The target is a bacterial SH3 domain from Lachnospiraceae.

Target sequence: MSEERKENQSVQTAASDTKNENIKILGVIESCGYLRVRKEPNKEADVIATIPVGTMVELVNDEVIDGFYAVHIEAGDGYCMADYIHITYPEKE

Starting antibody Fv, with each chain numbered sequentially: VH: QVQLVQSGAEVKKPGSSVKVSCKASGGYFSIFAIHWVRQAPGQGLEWIGRILAIFDSINYNQKFKGRATITADKSTSTAYMELSSLRSEDTAVYYCARSGDPSSFYFDYWGQGTLVTVSS VL: QIQLTQSPSSLSASVGDRVTITCSASSSFNPLYWYQQKPGKAPKAWIYYTSKLESGVPSRFSGSGSGTDYTLTISSLQPEDFATYYCQQQYGLLATFGGGTKVEIK

Folding the sequences together gives this model.
Amino acid sequence: MSEERKENQSVQTAASDTKNENIKILGVIESCGYLRVRKEPNKEADVIATIPVGTMVELVNDEVIDGFYAVHIEAGDGYCMADYIHITYPEKE
Amino acid sequence: QVQLVQSGAEVKKPGSSVKVSCKASGGYFSIFAIHWVRQAPGQGLEWIGRILAIFDSINYNQKFKGRATITADKSTSTAYMELSSLRSEDTAVYYCARSGDPSSFYFDYWGQGTLVTVSS
Amino acid sequence: QIQLTQSPSSLSASVGDRVTITCSASSSFNPLYWYQQKPGKAPKAWIYYTSKLESGVPSRFSGSGSGTDYTLTISSLQPEDFATYYCQQQYGLLATFGGGTKVEIK
């Protein structure tokens, strides 16, 4: 019955959003061994997570902010350098 | 809803191989890694490896390298784990598992488990 | 290679007791997760990203971590909490589980 923790994006963590399998934009991590996820879209911001090559990350949208994409991760929304992300728009299989 | 349904229990002789299947439904398949975890009777959980089908990216626990083969068939949304040269200590319940987040190894979804018994 | 040292391996406690389970990791920045498993069942996702409770997990459960040391705490043990708890950590594209902690009724 708890069929959907139907997201209210403003009250849910990023990890909860991906459980609905309604992923609109994916970032493919490439050209590095791991990619830092930062609290703010700048190189001086705190690192809140790392994502290794060979995984993917859900993007908030496809807009670039100061050289970063906004991403959804378990820790909450964060920012990753766009240089290491190739965008794809997945469809259900 | 994401569901992982595994093949049925198997009884195998030492030296043979077993191939366990894991069919995913209710969501995406190729963009989420399928992981394999086993549990011997009375023992803890042991991670075997994973496959990310979109890139055919496969990683193994070093302990199983050379004996485990993980594959996937995107057309049927099914992952497979084959273990060769079976021994009695390979008797275990084998699980497939998946995260709800494409960047995470937090296993929100688990298959029901497949008991593999290795005995003469 | 990541190692997770989970302790104790088992414990006996009474309903209402405060229970603490520890997990020592070889890496301090990688995500750490907890699972609950009851006999004959697949593990259940329980706590993610060190301290966040999975949906449906009672608020008497909490998780914390500092450096390489992580804990799962049950503030007041209930009958339905008797289970085995596993920690798990990601390192790169690999994962490892702790040895488990069996929580038994005294």

All structures here are modeled, and every effect on binding is a prediction, not a measurement.

## Mutant 1

Heavy D101 grazes target T18, I73 and E74, heavy P102 rests against target L26 and M56, and light E54 forms a salt bridge with target K19. What does heavy D101L + heavy P102I + light E54A do?

Predicted affinity is essentially unchanged, so the starting design remains the current lead. In a different pose, heavy L101 takes over the L26 and M56 contacts, heavy I102 touches M56, and the salt bridge disappears. New hydrophobic packing may offset the lost charge pair.

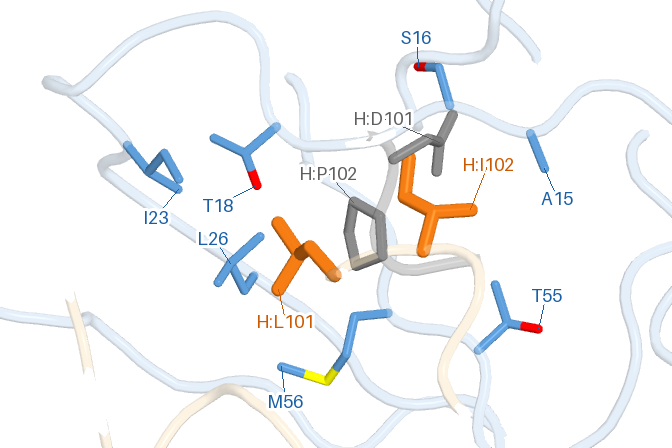
Heavy D101L + P102I near target T18, L26 and M56, with old side chains gray, new ones orange and target residues blue. Each close-up shows one of several predicted models, with close polar atoms joined by dashes; the text follows the consensus of the predictions, so the two can differ.

## Mutant 2

What happens when heavy D101L alone replaces the aspartate lying beside target T18, I73 and E74?

This substitution is expected to reduce affinity and is dropped. No reliable pose emerges. The leucine's tolerance in mutant 1 apparently depends on the accompanying substitutions.

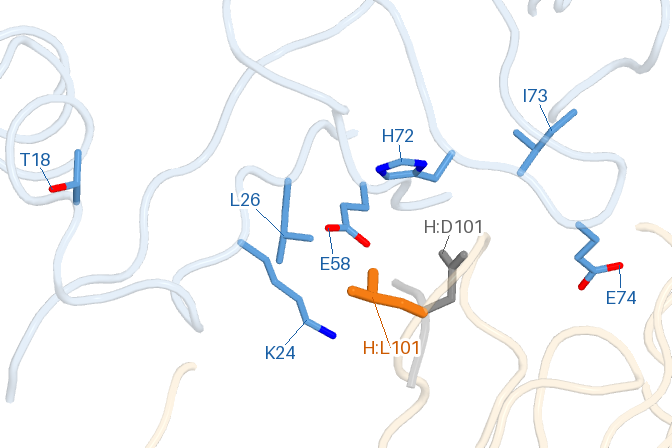
Heavy D101L with target T18, I73 and E74.

## Mutant 3

Heavy I54 in CDR-H2 packs against target M56, while heavy I58 and R98 have no consistent target contact. How does heavy I54L + I58T + R98K fare?

It brings a predicted gain and becomes the current lead. The pose shifts, with heavy L54 still against M56, T58 still off the target and K98 just brushing target N20. These contacts do not explain the gain, and no single substitution can be credited.

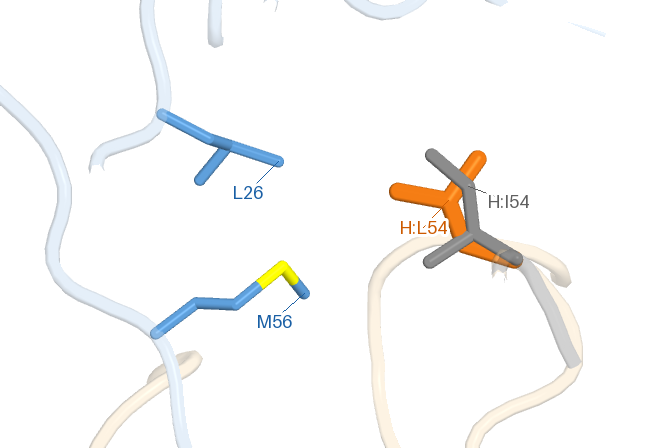
Heavy I54L beside target L26 and M56, with the old binder overlaid on the new pose.

## Mutant 4

Heavy P102 contacts target L26 and M56, and heavy D108 skims target R5. Light Y49 hydrogen-bonds to the backbone of target I48 and lies against E74 and A75. What follows from heavy P102I + heavy D108G + light Y49P?

A large loss is predicted, and the complex cannot be modeled with confidence. Removing the tyrosine's ring and hydroxyl may contribute, as may loop changes from adding glycine and adding or removing proline. Their effects cannot be separated.

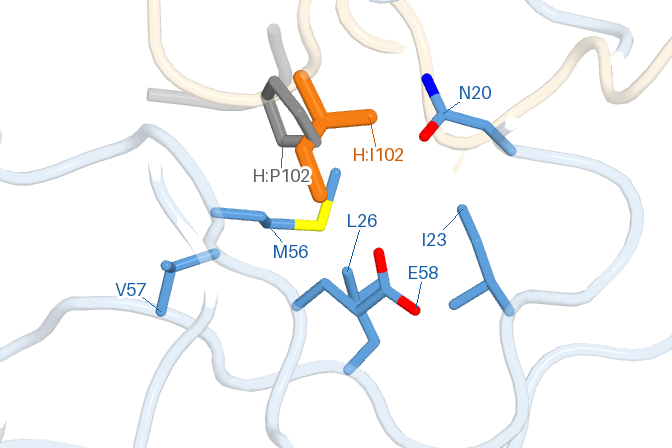
Heavy P102I near target I23, L26 and M56.

## Mutant 5

Heavy S104 in CDR-H3 hydrogen-bonds to target E74. What is the effect of offering that glutamate a positive partner through heavy S104R?

The arginine is expected to reduce affinity sharply, and it yields no dependable pose. Despite the complementary charge, it is probably too long for a site where a short hydroxyl side chain already reaches E74.

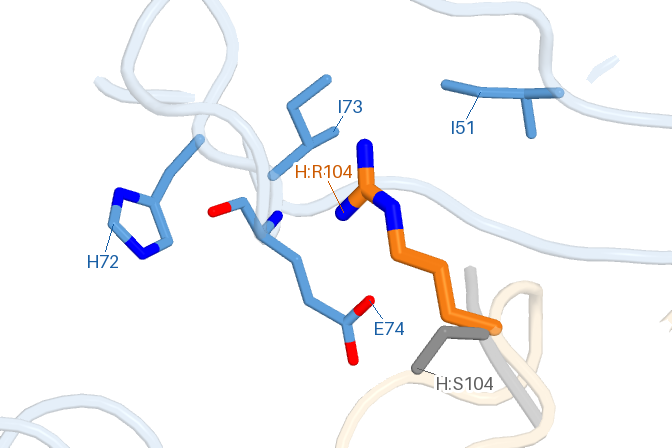
Heavy S104R near target I51, I73 and E74, with the mutant overlaid on the earlier design's pose.

## Mutant 6

In the current lead, light E54 in CDR-L2 makes only glancing contact with target Q9. Does neutralizing it with light E54Q matter?

Yes, it is expected to enhance affinity and is carried forward. Light Q54 has no persistent target contact, so no direct interaction accounts for the result. Shedding an unpaired negative charge may help against this acidic target.

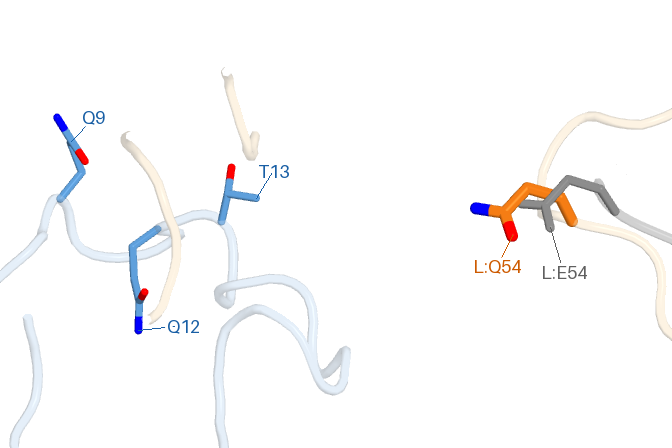
Light E54Q with target Q9, Q12 and T13.

## Mutant 7

Heavy R50 in CDR-H2 donates a hydrogen bond to the backbone of target G54. How does heavy R50T compare?

The predicted loss is large, with no trustworthy pose to inspect. Threonine can also donate a hydrogen bond, but it is likely too short to reach the same backbone.

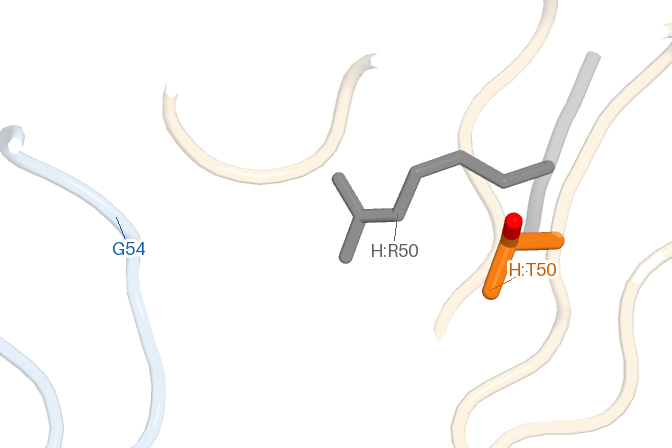
Heavy R50T and target G54.

## Mutant 8

Heavy L52 sits against target M56, heavy D108 brushes target N20, and light Y33 both packs against and hydrogen-bonds to target E74. What comes of heavy L52F + heavy D108I + light Y33S?

Together they are expected to reduce affinity greatly. Heavy F52 contacts target T55 and M56, heavy I108 grazes target S16 and D17, and light S33 loses hold of the target. The heavy S99 backbone gains a bond to N20, but M56 loses its packing with heavy L54 and its backbone bond with heavy P102. A poorer fit around E74 and M56 is a plausible cause, though no substitution is isolated.

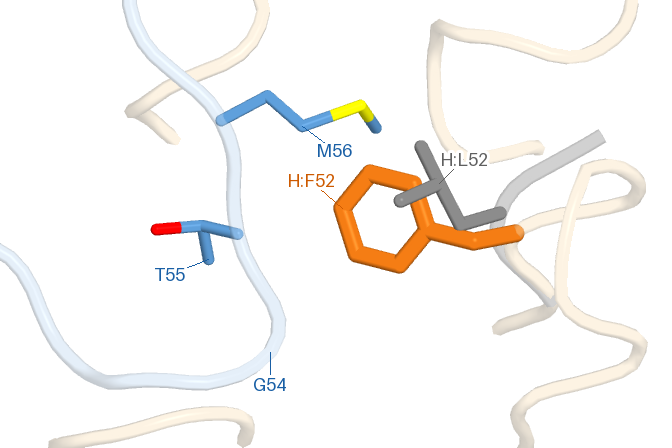
Heavy L52F beside target G54, T55 and M56.

## Mutant 9

Heavy Y28 in CDR-H1 lies against target E21, N22, I23 and K92 and hydrogen-bonds to the I23 backbone. What does heavy Y28K do?

It produces a large predicted loss and leaves the pose uncertain. Lysine might pair with E21, but its flexible chain probably cannot replace the broad ring and well-placed hydroxyl.

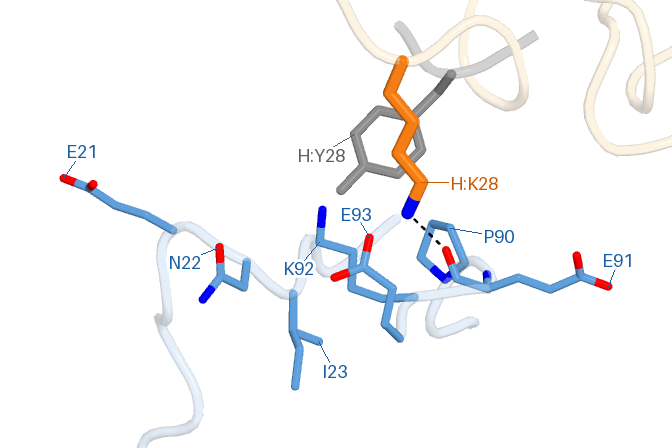
Heavy Y28K among target E21, I23 and K92.

## Mutant 10

Heavy F55 in CDR-H2 covers target V28 and M56. How does the smaller side chain of heavy F55L fare?

A gain is predicted, making this mutant the current lead. Heavy L55 keeps V28 and touches target G54 in place of M56, while the heavy S30 backbone loses a hydrogen bond to target E93. Leucine may fit this hydrophobic patch more comfortably than a rigid ring.

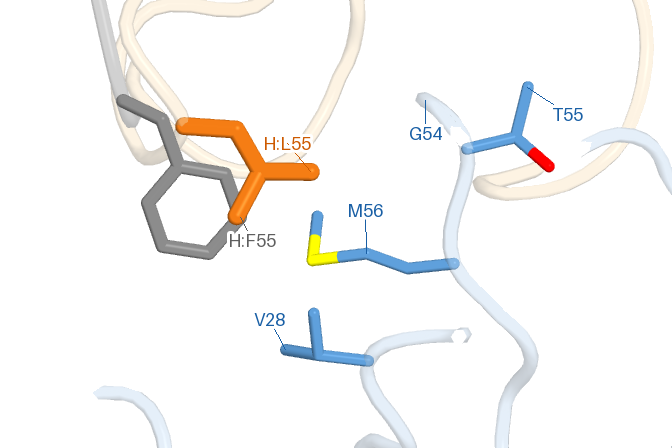
Heavy F55L near target V28, G54 and M56.

## Mutant 11

Heavy S104 still hydrogen-bonds to target E74. What happens when heavy S104A removes just its hydroxyl?

This small change carries a large predicted loss. Alanine touches E74 but cannot bond to it. Heavy D101 loses a salt bridge with target K19 and sits close to the like-charged E74, and heavy K98 loses a bond to target N20. With arginine also disfavored, the position seems to need a small hydrogen-bond donor.

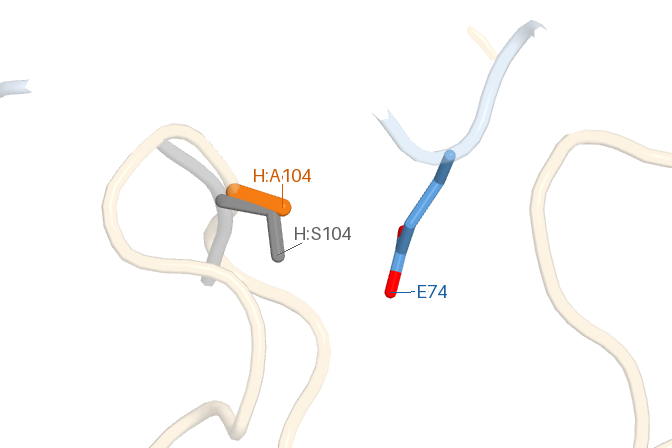
Heavy S104A and target E74.

## Mutant 12

In the current lead, heavy D101 pairs with target K19 and rests against target E74. What does heavy D101L do in this setting?

As in mutant 2, it is expected to reduce affinity. The pose shifts, and leucine packs against target I73 and E74. Heavy Y28 leaves target N20 and E21 and picks up K24. Here the added packing apparently fails to repay the lost salt bridge and displaced contacts.

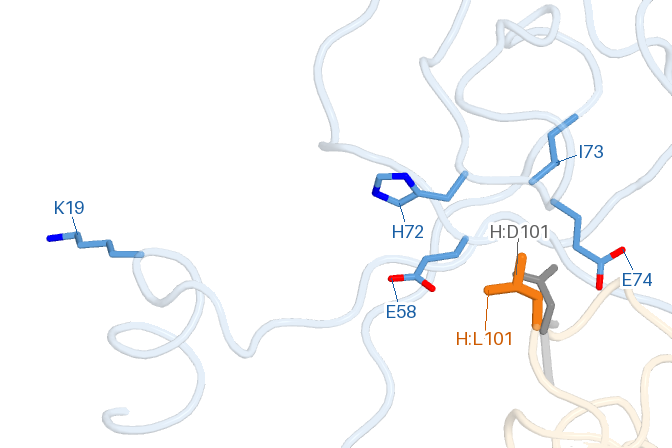
Heavy D101L with target K19, I73 and E74.

## Mutant 13

Heavy Y28 now spans target N20, E21, I23 and P90 through K92, with hydrogen bonds to the N20 and I23 backbones. How does heavy Y28I compare?

The result is a predicted loss. Isoleucine contacts only target P90 and E93, and the links from heavy K98 to target N20 and heavy D101 to target K19 break. Like lysine, it seems unable to bridge the two target segments as tyrosine does.

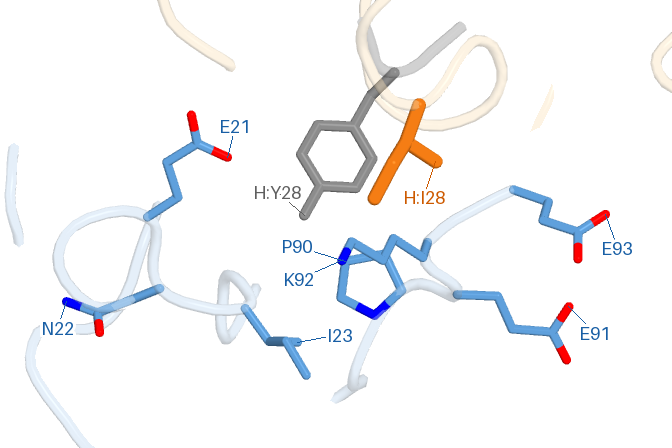
Heavy Y28I near target I23, P90 and E93.

## Mutant 14

Heavy F32 in CDR-H1 presses against target K19, N20 and I23. What is the effect of heavy F32S?

Serine is expected to reduce affinity substantially. It makes no steady contact, the pose shifts, and target N20 loses its contacts with heavy V2, Y28 and K98. New contacts, including heavy Y109 with target E21, do not compensate. The ring probably positions this stretch of the target for its neighbors.

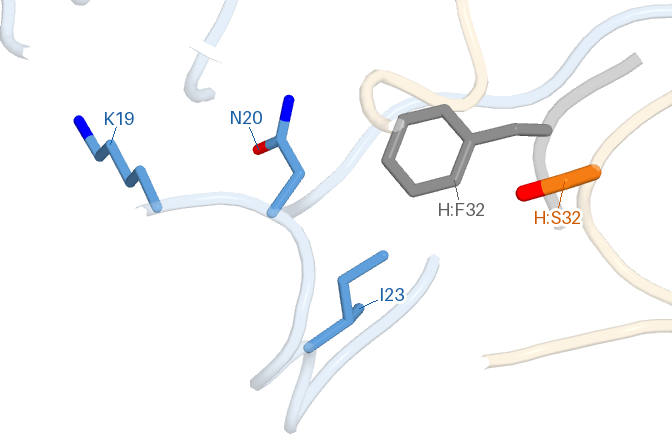
Heavy F32S beside target K19, N20 and I23.

## Mutant 15

Heavy S104 hydrogen-bonds to target E74, light Y48 in the framework packs against the same glutamate, and light L93 touches target P52 and G54. What does heavy S104F + light Y48H + light L93E do?

The combination gives a large predicted loss and no credible pose. Phenylalanine lacks the small donor that heavy position 104 seems to need, and glutamate puts charge on a nonpolar contact. Any of the three substitutions could contribute.

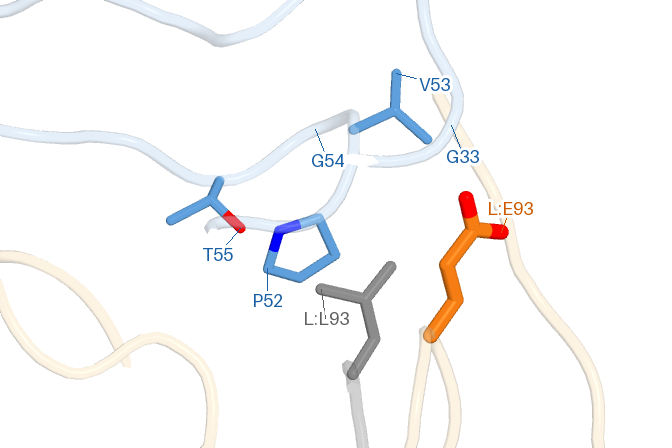
Light L93E near target P52, V53 and G54.

## The best design and what the target favors

Mutant 10 is the best overall, with a large predicted gain over the start and a confidently modeled interface. It carries heavy I54L + F55L + I58T + R98K and light E54Q.

Final sequence: VH: QVQLVQSGAEVKKPGSSVKVSCKASGGYFSIFAIHWVRQAPGQGLEWIGRILALLDSTNYNQKFKGRATITADKSTSTAYMELSSLRSEDTAVYYCAKSGDPSSFYFDYWGQGTLVTVSS VL: QIQLTQSPSSLSASVGDRVTITCSASSSFNPLYWYQQKPGKAPKAWIYYTSKLQSGVPSRFSGSGSGTDYTLTISSLQPEDFATYYCQQQYGLLATFGGGTKVEIK

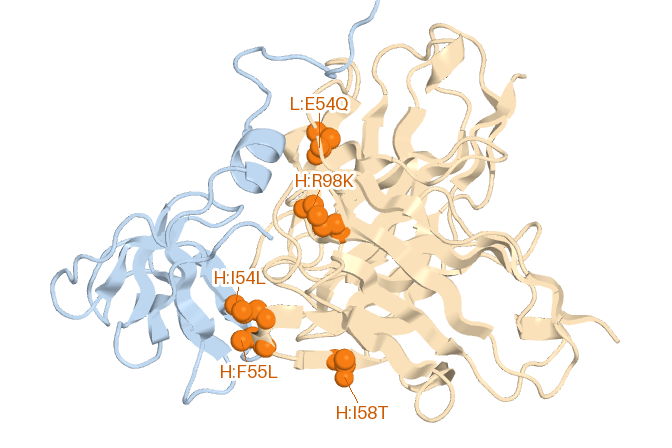
The final complex, with the target pale blue, the binder pale orange and side chains that differ from the start as orange spheres.

The predictions favor nonpolar side chains over target L26, V28 and M56, supplied by heavy I31, L52, L54, L55 and P102, with leucine preferred to phenylalanine at heavy position 55. The backbones of heavy P102 and S103 bond to that of M56. Beside them, the target G54 backbone suits a long donor such as heavy R50, while light L93 covers target P52 and G54.

Along target K19 to I23, the models favor aromatic rings at heavy Y28 and F32, with the tyrosine also reaching target P90 to K92. Heavy D101 adds a salt bridge to K19, and heavy K98 a hydrogen bond to N20. Target E74 is predicted to suit the hydroxyls of heavy S104 and light Y33, flanked by the rings of light Y48 and Y49.

Neutral glutamine is favored over glutamate at light position 54. The predictions argue against removing the CDR-H1 rings, shortening heavy R50, changing heavy D101 to leucine on its own, or replacing heavy S104 with a bulky or nonpolar residue.